How do you bind a surface that is crowded with arginines and also exposes the edge of a β-strand? The charged side chains need partners to compensate for any water they lose, the strand's backbone has hydrogen-bonding groups to satisfy, and nonpolar patches lie in between. That is the problem posed by our target, a NUDIX family hydrolase from Halobacteriales. Every structure and every effect on binding that I describe is predicted by computation, not measured.

Here is the target: MSPPDSDVFDAYDDYYRTRRRIELDPERFERGIERGDDGAWGVGALVVEGDRGLFVREGDTWLLPGGRLEEDETHEAGARREVREETGIDVEITGLGALAEQTFVHRDSGESYEFRFVTFVGQPAASTPDSPRSDDHAIDEVAWRRTVPRRTFDRELVVRLFEAYV

And here is our starting design, an 82-residue minibinder: GPGIFIRSRERGRVIEVEITLSSDVTIEELERAAEEALREGRPAEAVAAVGLFIRLYDGDLSPEERERLNRLLDRLYDEYDR

Modelled complex:
């Protein structure tokens, strides 16, 4: 079954939209292509419970839980799967928080590809453990936070989402 | 194109962040640009540039270099968050 048409996100005007253009050296550009980033989607969610949002840490960087959309899944299904895998929390999606577009450009040729990321907003579908844990080896920590950590990827957007929904 | 260029504009929920970060930018050049942006009252642009650099070059940074940039980012957030 084909995923829903991405045009569905264009109908919303109450979520954040960001756009980035990033120039890469040839080696990094080619690694992105080999990884299948061209035209791919990332999916994730800000999961809210009370005055807290759910974060994961990879190395020195905090992030909202999320990852790559897989073939034949809807964006919402992908986000639920990534949240479950990375945090152990089953999420009920309650809305769309943000759509982010990144254009990567080959420094020498000017060739480009686009990677998009959708961030949903949601809440735990069932009672949650005080100490959620990850099935993903890349995740070093999972924590509920009352404020956005200093070393958070894309912190400007995450702070805006936190203020709007937490 | 420019070596380091960051522009952020927000109107309602539309946030347009245009970032050009040349792959030839050294850590010293990035730090100098971030410090200049901070002195000019543009900490958000400095935060965006440093954060993007760390993400793009994560596999190429030594632990010392990564901590150096993370400390810069912490200081930039102090100005940004107040």
């Amino acid at each position: 079954m084909s995923p829903p048409d991405s045009d569905v996100f264009d109908a919303y005007d109450d979520y954040y939209r960001t756009r980035r253009r990033i120039e890469l050296d040839p080696e990094r550009f080619e690694r992105g292509i080999e990884r299948g980033d061209d035209g791919a989607w990332g999916v994730g969610a800000l999961v809210v419970e009370g005055d807290r949002g759910l974060f994961v840490r990879e190395g020195d960087t905090w992030l909202l839980p999320g990852g790559r959309l897989e073939e034949d899944e809807t964006h919402e299904a992908g986000a639920r799967r990534e949240v479950r895998e990375e945090t152990g929390i089953d999420v009920e999606i309650t809305g769309l928080g943000a759509l982010a577009e990144q254009t990567f450009v080959h420094r020498d040729s000017g060739e480009s590809y686009e990677f998009r990321f959708v961030t949903f907003v949601g809440q735990p579908a069932a009672s949650t453990p005080d100490s959620p844990r990850s099935d993903d080896h890349a995740i070093d920590e999972v924590a509920w936070r009352r404020t956005v950590p200093r070393r958070t990827f894309d912190r400007e957007l995450v702070v805006r989402l936190f203020e709007a929904y937490v | 194109g420019p070596g380091i260029f960051i522009r952020s504009r927000e109107r309602g929920r539309v946030i347009e962040v245009e970032i050009t970060l040349s792959s030839d930018v050294t850590i010293e050049e990035l730090e100098r640009a971030a410090e200049e942006a901070l002195r000019e009252g543009r900490p958000a642009e400095a935060v965006a540039a440093v954060g993007l650099f760390i993400r793009l070059y994560d596999g190429d940074l030594s632990p010392e270099e990564r901590e150096r940039l993370n400390r810069l980012l912490d200081r930039l957030y102090d100005e940004y968050d107040r």

At the outset, the binder's second strand pairs with the target at Arg17 and Arg19. Its second helix meets the target's Ile22, Leu24, Arg28 and Phe153, and its third helix presents carboxylates to the target's Arg150, Arg151 and Arg155. Each step makes substitutions in the best binder so far, which I call the reference, and is judged against it.

We begin with V17L and N70E. Val17, in the second strand, shares backbone hydrogen bonding with target Arg19, and Asn70, in the third helix, rests against target Arg151. Computed binding is about the same, so we keep neither. Leucine preserves the pairing and glutamate adds a salt bridge to Arg151, while binder Leu56 loses its backbone bond to target Arg28.

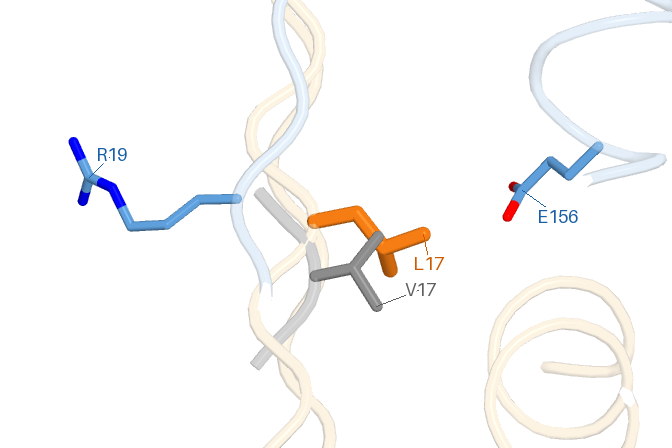
V17L near target Arg19 and Glu156, with the old side chain gray, the new one orange and target residues blue. Only one of the repeated predictions is pictured each time, with dashes for its possible hydrogen bonds; the text follows the consensus of the predictions, so the two can differ.

Next come E67Q and Y77Q in the third helix, where Glu67 forms a salt bridge with target Arg151 and Tyr77 lies against target Arg150 and Arg155. The modelled interface holds level, and the reference stays. Gln67 has no steady partner, and Gln77 hydrogen-bonds to the backbone of Arg150. Either the old contacts matter little or the new bond offsets their loss.

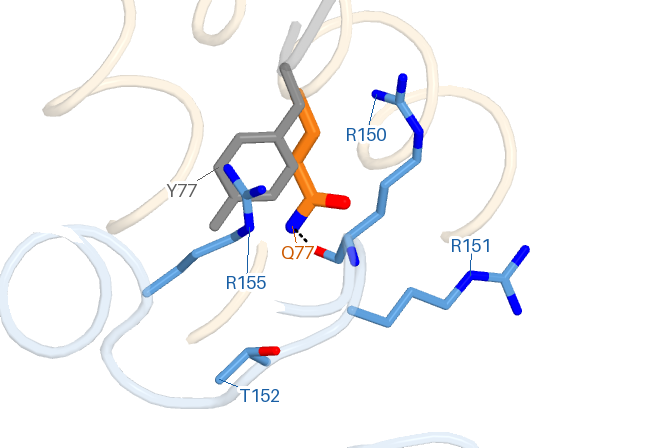
Y77Q with target Arg150, Arg151, Thr152 and Arg155.

In the same helix, D78A removes a carboxylate that pairs with target Arg150. Computed binding hardly moves, and Asp78 is retained. Alanine only grazes the arginine, so this salt bridge seems dispensable by itself.

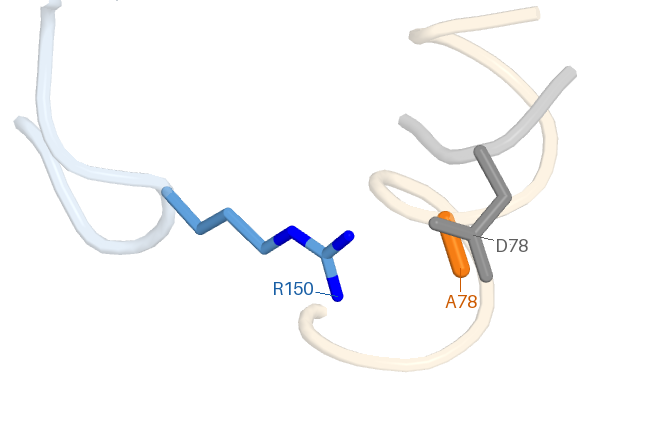
D78A beside target Arg150.

Now take S23A with R55M. Ser23, in a loop, touches target Asp25 and hydrogen-bonds to target Arg107; Arg55, in the second helix, leans on target Phe153. The modelled interface improves, and both substitutions enter the reference. Ala23 nestles among the target's Glu23, Leu24, Asp25 and Arg107, its backbone bonding to Glu23, while Met55 keeps the Phe153 contact. A closer-fitting loop could be responsible, as could removing a positive charge near so many arginines; this step cannot separate them.

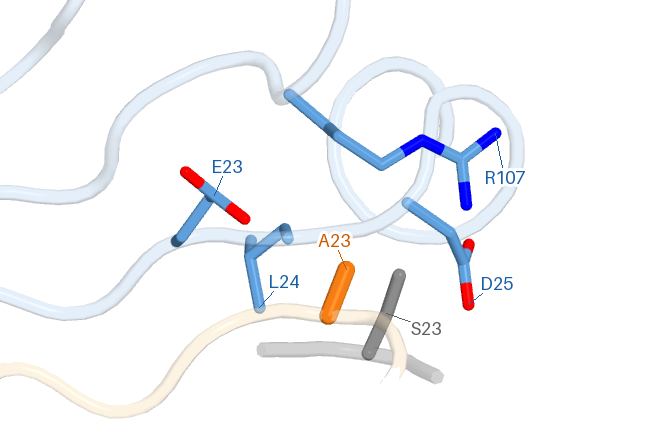
S23A among target Glu23, Leu24, Asp25 and Arg107.

I15V and Y80M follow. Ile15, in the second strand, pairs with the backbone of target Arg17 and touches target Tyr16 and Arg160; Tyr80, in the third helix, contacts target Glu156. There is no real change in computed binding, and neither is adopted. Valine keeps the pairing and Tyr16 but loses Arg160, and methionine finds no lasting contact. Apparently this reference depends little on what was lost.

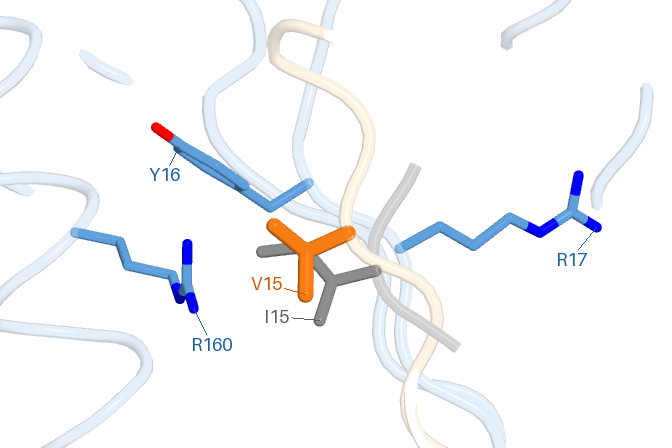
I15V with target Tyr16, Arg17 and Arg160.

What about I15P at that same strand position, together with L56I? Leu56, in the second helix, touches target Ile22 and bonds through its backbone to target Arg28. Computed binding goes up, giving us a new reference. Ile56 gives up the Arg28 bond but reaches target Phe104 as well as Ile22. Pro15 keeps only its backbone bond to Arg17, and binder Val14 now meets target Tyr15, while binder Glu10 loses its salt bridge to target Arg160. Better nonpolar packing, a reseated strand or both may explain the gain.

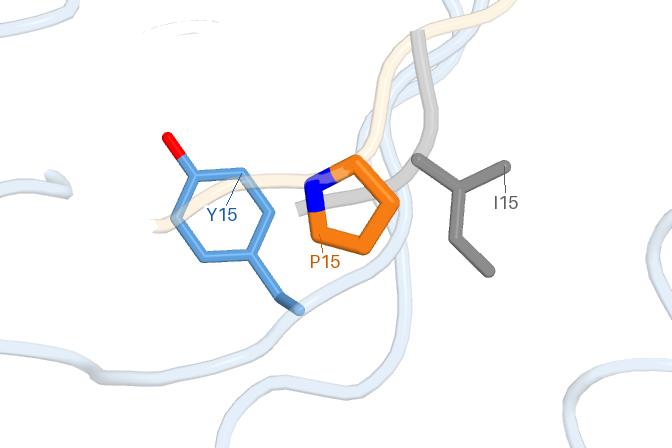
I15P near target Tyr15, with the old binder laid onto the new pose.

V17L now returns alone. In this reference, Val17 touches target Tyr16 and makes backbone hydrogen bonds to target Arg17, Thr18 and Arg19. The modelled interface improves, and Leu17 is carried forward. It keeps those bonds and leaves Tyr16, while binder Val47 and Ala48 come against target Glu156 and binder Tyr80 bonds to that residue's backbone. The benefit looks indirect, through the seating of the helices. Its absence in the first step may reflect the different background or the accompanying substitution.

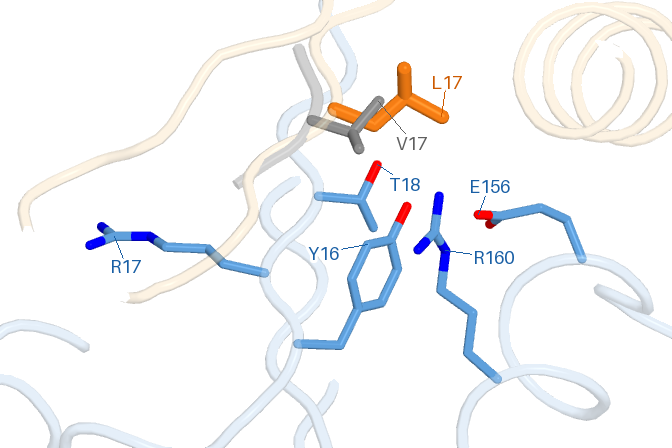
V17L with target Tyr16, Arg17, Thr18, Glu156 and Arg160.

N70E also gets a step to itself, replacing the asparagine beside target Arg151. Computed binding stays put, as does the reference. Glu70 makes a salt bridge to Arg151, but binder Asp74 loses its own, so we have probably just exchanged one partner for another.

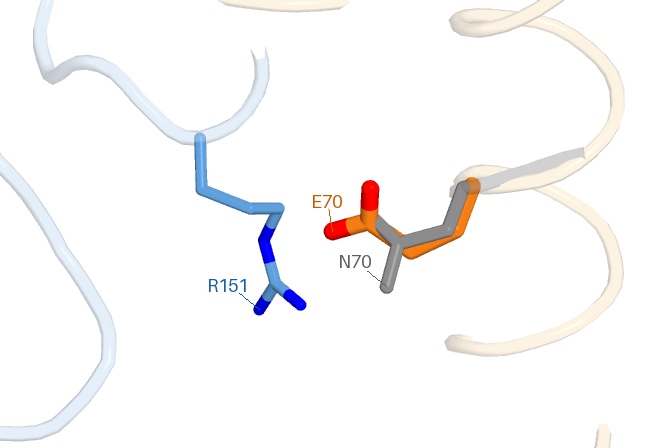
N70E beside target Arg151.

Consider L17E with D78Q. Leu17 engages the target strand through its backbone, and Asp78 pairs with target Arg150. The modelled interface deteriorates, and we discard the pair. Glu17 keeps the backbone bonds and adds a hydrogen bond to target Tyr16 and a salt bridge to target Arg160. However, Arg150 loses its contacts with binder position 78, Tyr77 and the backbone of Asp74. Since alanine was tolerated at 78 earlier, I suspect the cost of partly burying a charge at 17, though that is not isolated here.

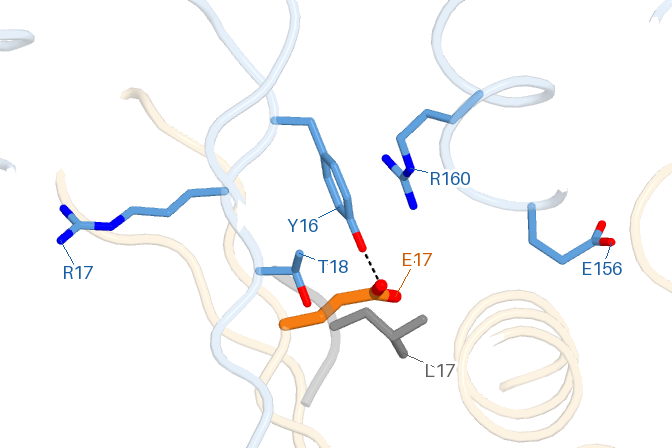
L17E with target Tyr16, Arg17, Thr18, Glu156 and Arg160.

L17F puts a ring at the same position, and T20I changes a second-strand threonine that lies against target Arg21. Computed binding goes down sharply, so the reference stands. Phe17 reaches target Arg160 but keeps backbone pairing only with Arg19, Ile20 scarcely meets Arg21, and binder Tyr80 loses its bond to target Glu156. Added bulk at either position may be prying the strands apart.

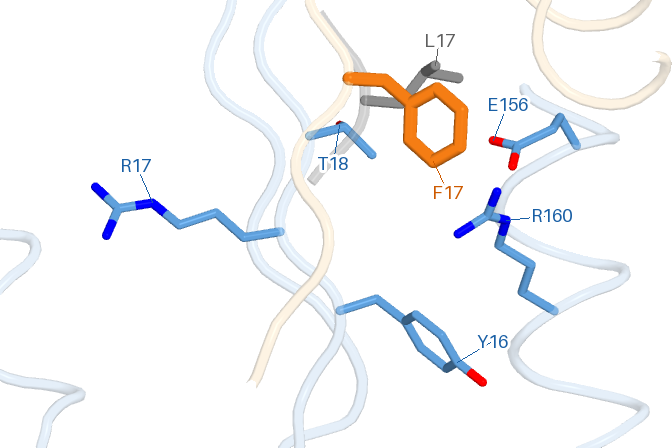
L17F with target Tyr16, Arg17, Thr18, Glu156 and Arg160.

We move to the second helix for L52D, where leucine sits against target Arg20 and Ile22. The modelled interface deteriorates badly, and Leu52 stays. Aspartate does form a salt bridge with Arg20, but it abandons Ile22, and binder Ile56 loses target Phe104. It seems that a charge pair cannot pay for disrupting this nonpolar cluster.

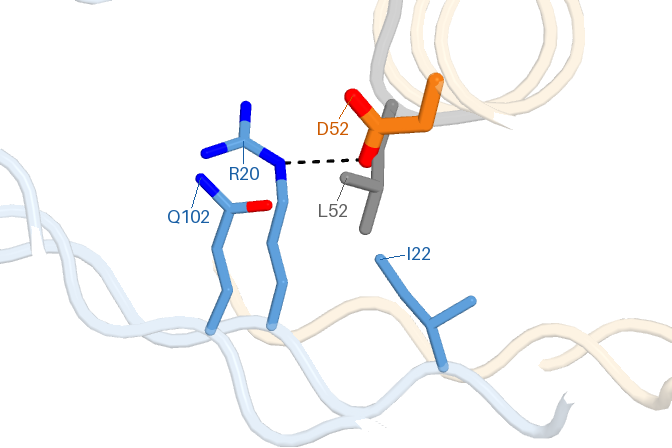
L52D among target Arg20, Ile22 and Gln102.

T20S and N70E alter the binder residues touching target Arg21 and Arg151, respectively. We see essentially the same computed binding and keep the reference. Both new side chains only brush their arginines, and Asp74 again loses its bridge to Arg151. Close contact at these two positions appears optional.

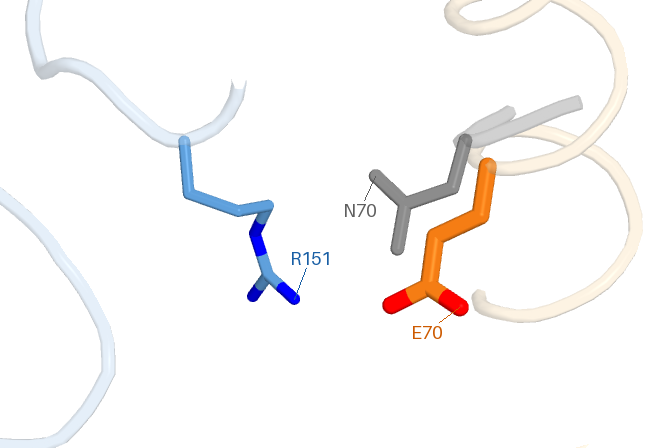
N70E next to target Arg151.

E16D and L21R both lie in the second strand. Glu16 forms a salt bridge with target Arg19, and Leu21 pairs with the backbone of target Arg21 and Glu23. Computed binding drops steeply, and neither is kept. The binder can no longer be placed reliably, so there are no new contacts to interpret. Another arginine near this positive surface is a plausible problem, but the shortened acid may contribute.

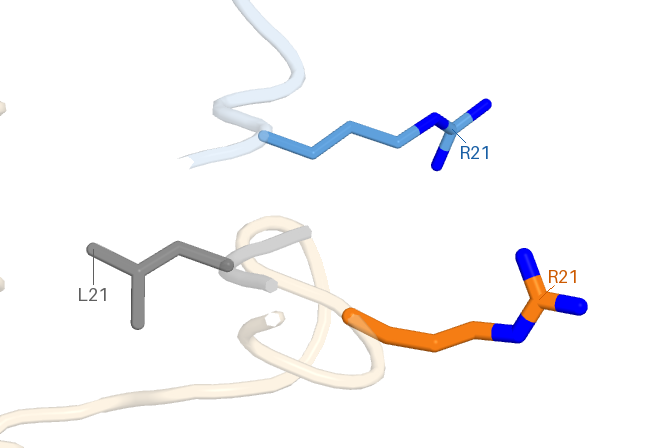
L21R near target Arg21, with the variant laid onto the reference pose.

I19P changes the middle of that strand, where Ile19 pairs with the backbone of target Arg19 and Arg21. The modelled interface deteriorates severely, and we retain isoleucine. The variant's position on the target is uncertain. Proline has no amide hydrogen to donate and restricts the backbone, which probably breaks the central pairing, even though it is accommodated farther out at position 15.

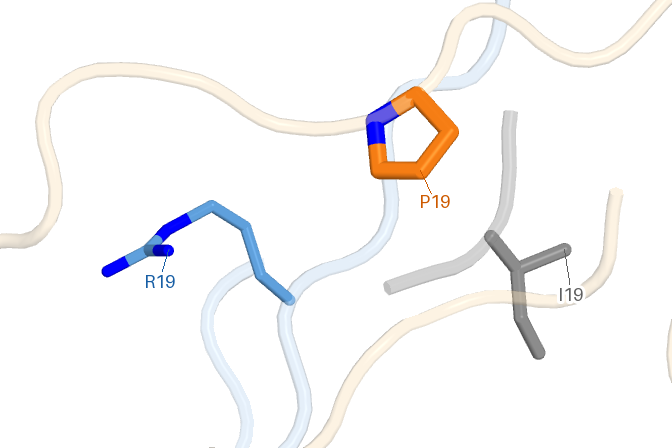
I19P near target Arg19, with the variant laid onto the reference pose.

Now we combine L21F, at the leucine paired with target Arg21 and Glu23, and D81A, at a third-helix aspartate bridged to target Arg155. Computed binding goes far down, leaving the reference in place. Phe21 keeps the pairing and adds contact with target Ile22, but Ala81 has no stable partner and binder Tyr80 lets go of target Glu156. The end of the helix may have lost an anchor, or the larger ring may be displacing the binder.

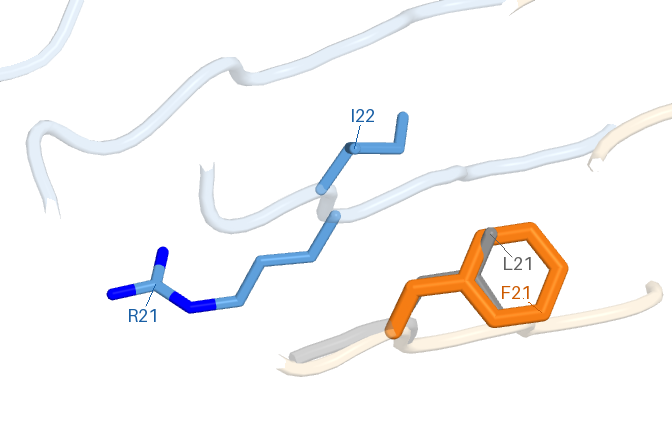
L21F with target Arg21 and Ile22.

Here is L52D again, beside target Arg20 and Ile22, this time with D74E. Asp74, in the third helix, forms salt bridges with target Arg150 and Arg151 and a backbone bond to Arg150. The result is a large deterioration in the modelled interface, and both are set aside. Asp52 again pairs with Arg20 while losing Ile22, and Glu74 loses the salt bridge to Arg150. L52D alone did comparable harm, so we learn little about Glu74.

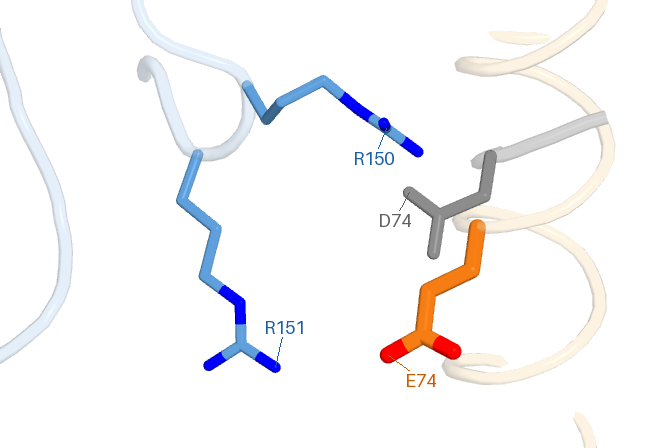
D74E with target Arg150 and Arg151.

Take R11Q and S22K. Arg11, in the first strand, hydrogen-bonds to target Tyr15 but sits near the like charge of target Arg17; Ser22, in the loop, just skims target Glu23. The modelled interface is about as good as before, and the reference is unchanged. Gln11 makes no consistent contact, while Lys22 gains a salt bridge to Glu23. These changes may cancel, or each may simply be small.

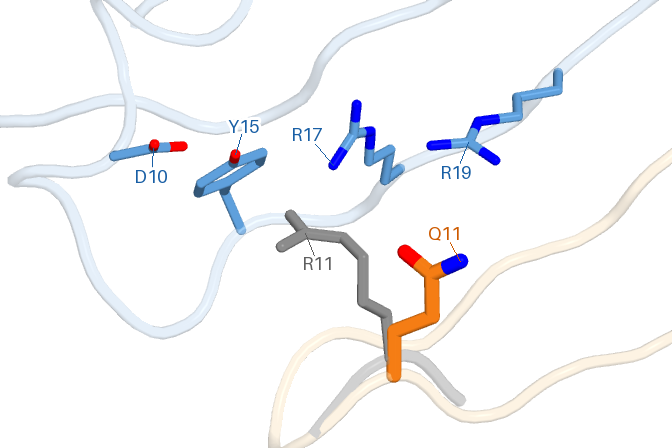
R11Q with target Asp10, Tyr15, Arg17 and Arg19.

I19E and D74W change the isoleucine paired with target Arg19 and Arg21 and the aspartate that engages target Arg150 and Arg151. Computed binding falls a long way, and we keep neither. No dependable bound arrangement emerges. A charge in mid-strand could disturb the binder's fold, and tryptophan replaces a complementary charge with bulk, but we cannot apportion the blame.

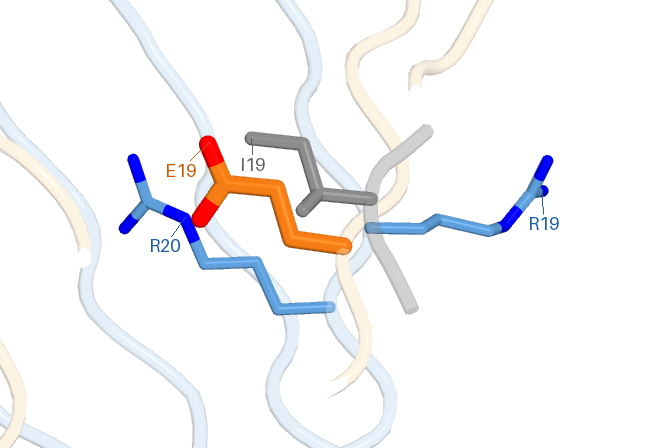
I19E near target Arg19 and Arg20, with the variant laid onto the reference pose.

The best design is therefore the reference from the seventh step, carrying I15P, V17L, S23A, R55M and L56I. Its interface is predicted with confidence, and its computed binding is far above that of the starting design.

Here is its sequence: GPGIFIRSRERGRVPELEITLSADVTIEELERAAEEALREGRPAEAVAAVGLFIMIYDGDLSPEERERLNRLLDRLYDEYDR

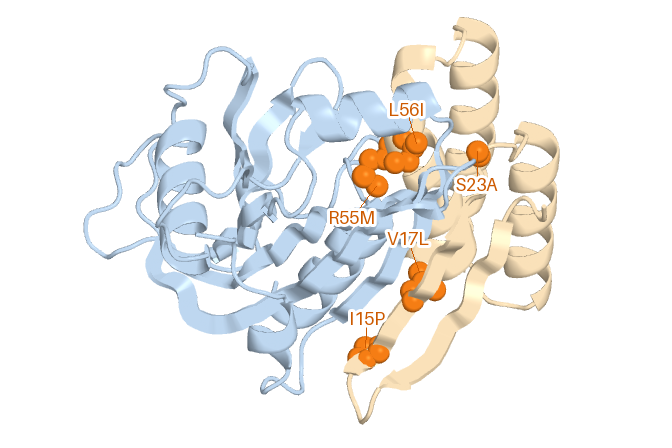
The whole final complex, with the target pale blue, the binder pale orange and the side chains that differ from the start as orange spheres.

So what does this target want? The predictions favor a binder strand whose positions 17, 19, 21 and 23 pair with the target's backbone from Arg17 to Glu23. They favor aliphatic side chains along it: leucine at 17, the only substitution shown to help on its own, isoleucine at 19, leucine at 21 and a small alanine in the loop at 23. Beside the strand, they favor a nonpolar helix face, with binder Leu52 and Ile56 covering target Ile22 and Phe104, and Met55 against target Phe153. Remember that Ala23, Met55, Pro15 and Ile56 arrived in pairs, so their individual worth is unresolved.

Acidic side chains suit the surrounding arginines, with binder Asp60 facing target Arg28, Asp74 facing Arg150 and Arg151, and Asp81 facing Arg155, although their separate contributions are untested. Binder positions 67, 70 and 78 appear more forgiving. The predictions argue against proline at 19 and aspartate at 52 and, less directly, against charges at 17, 19 or 21 and aromatic rings at 17 or 21. Even on a surface this rich in arginine, they favor protecting the backbone pairing and the nonpolar packing over adding another salt bridge.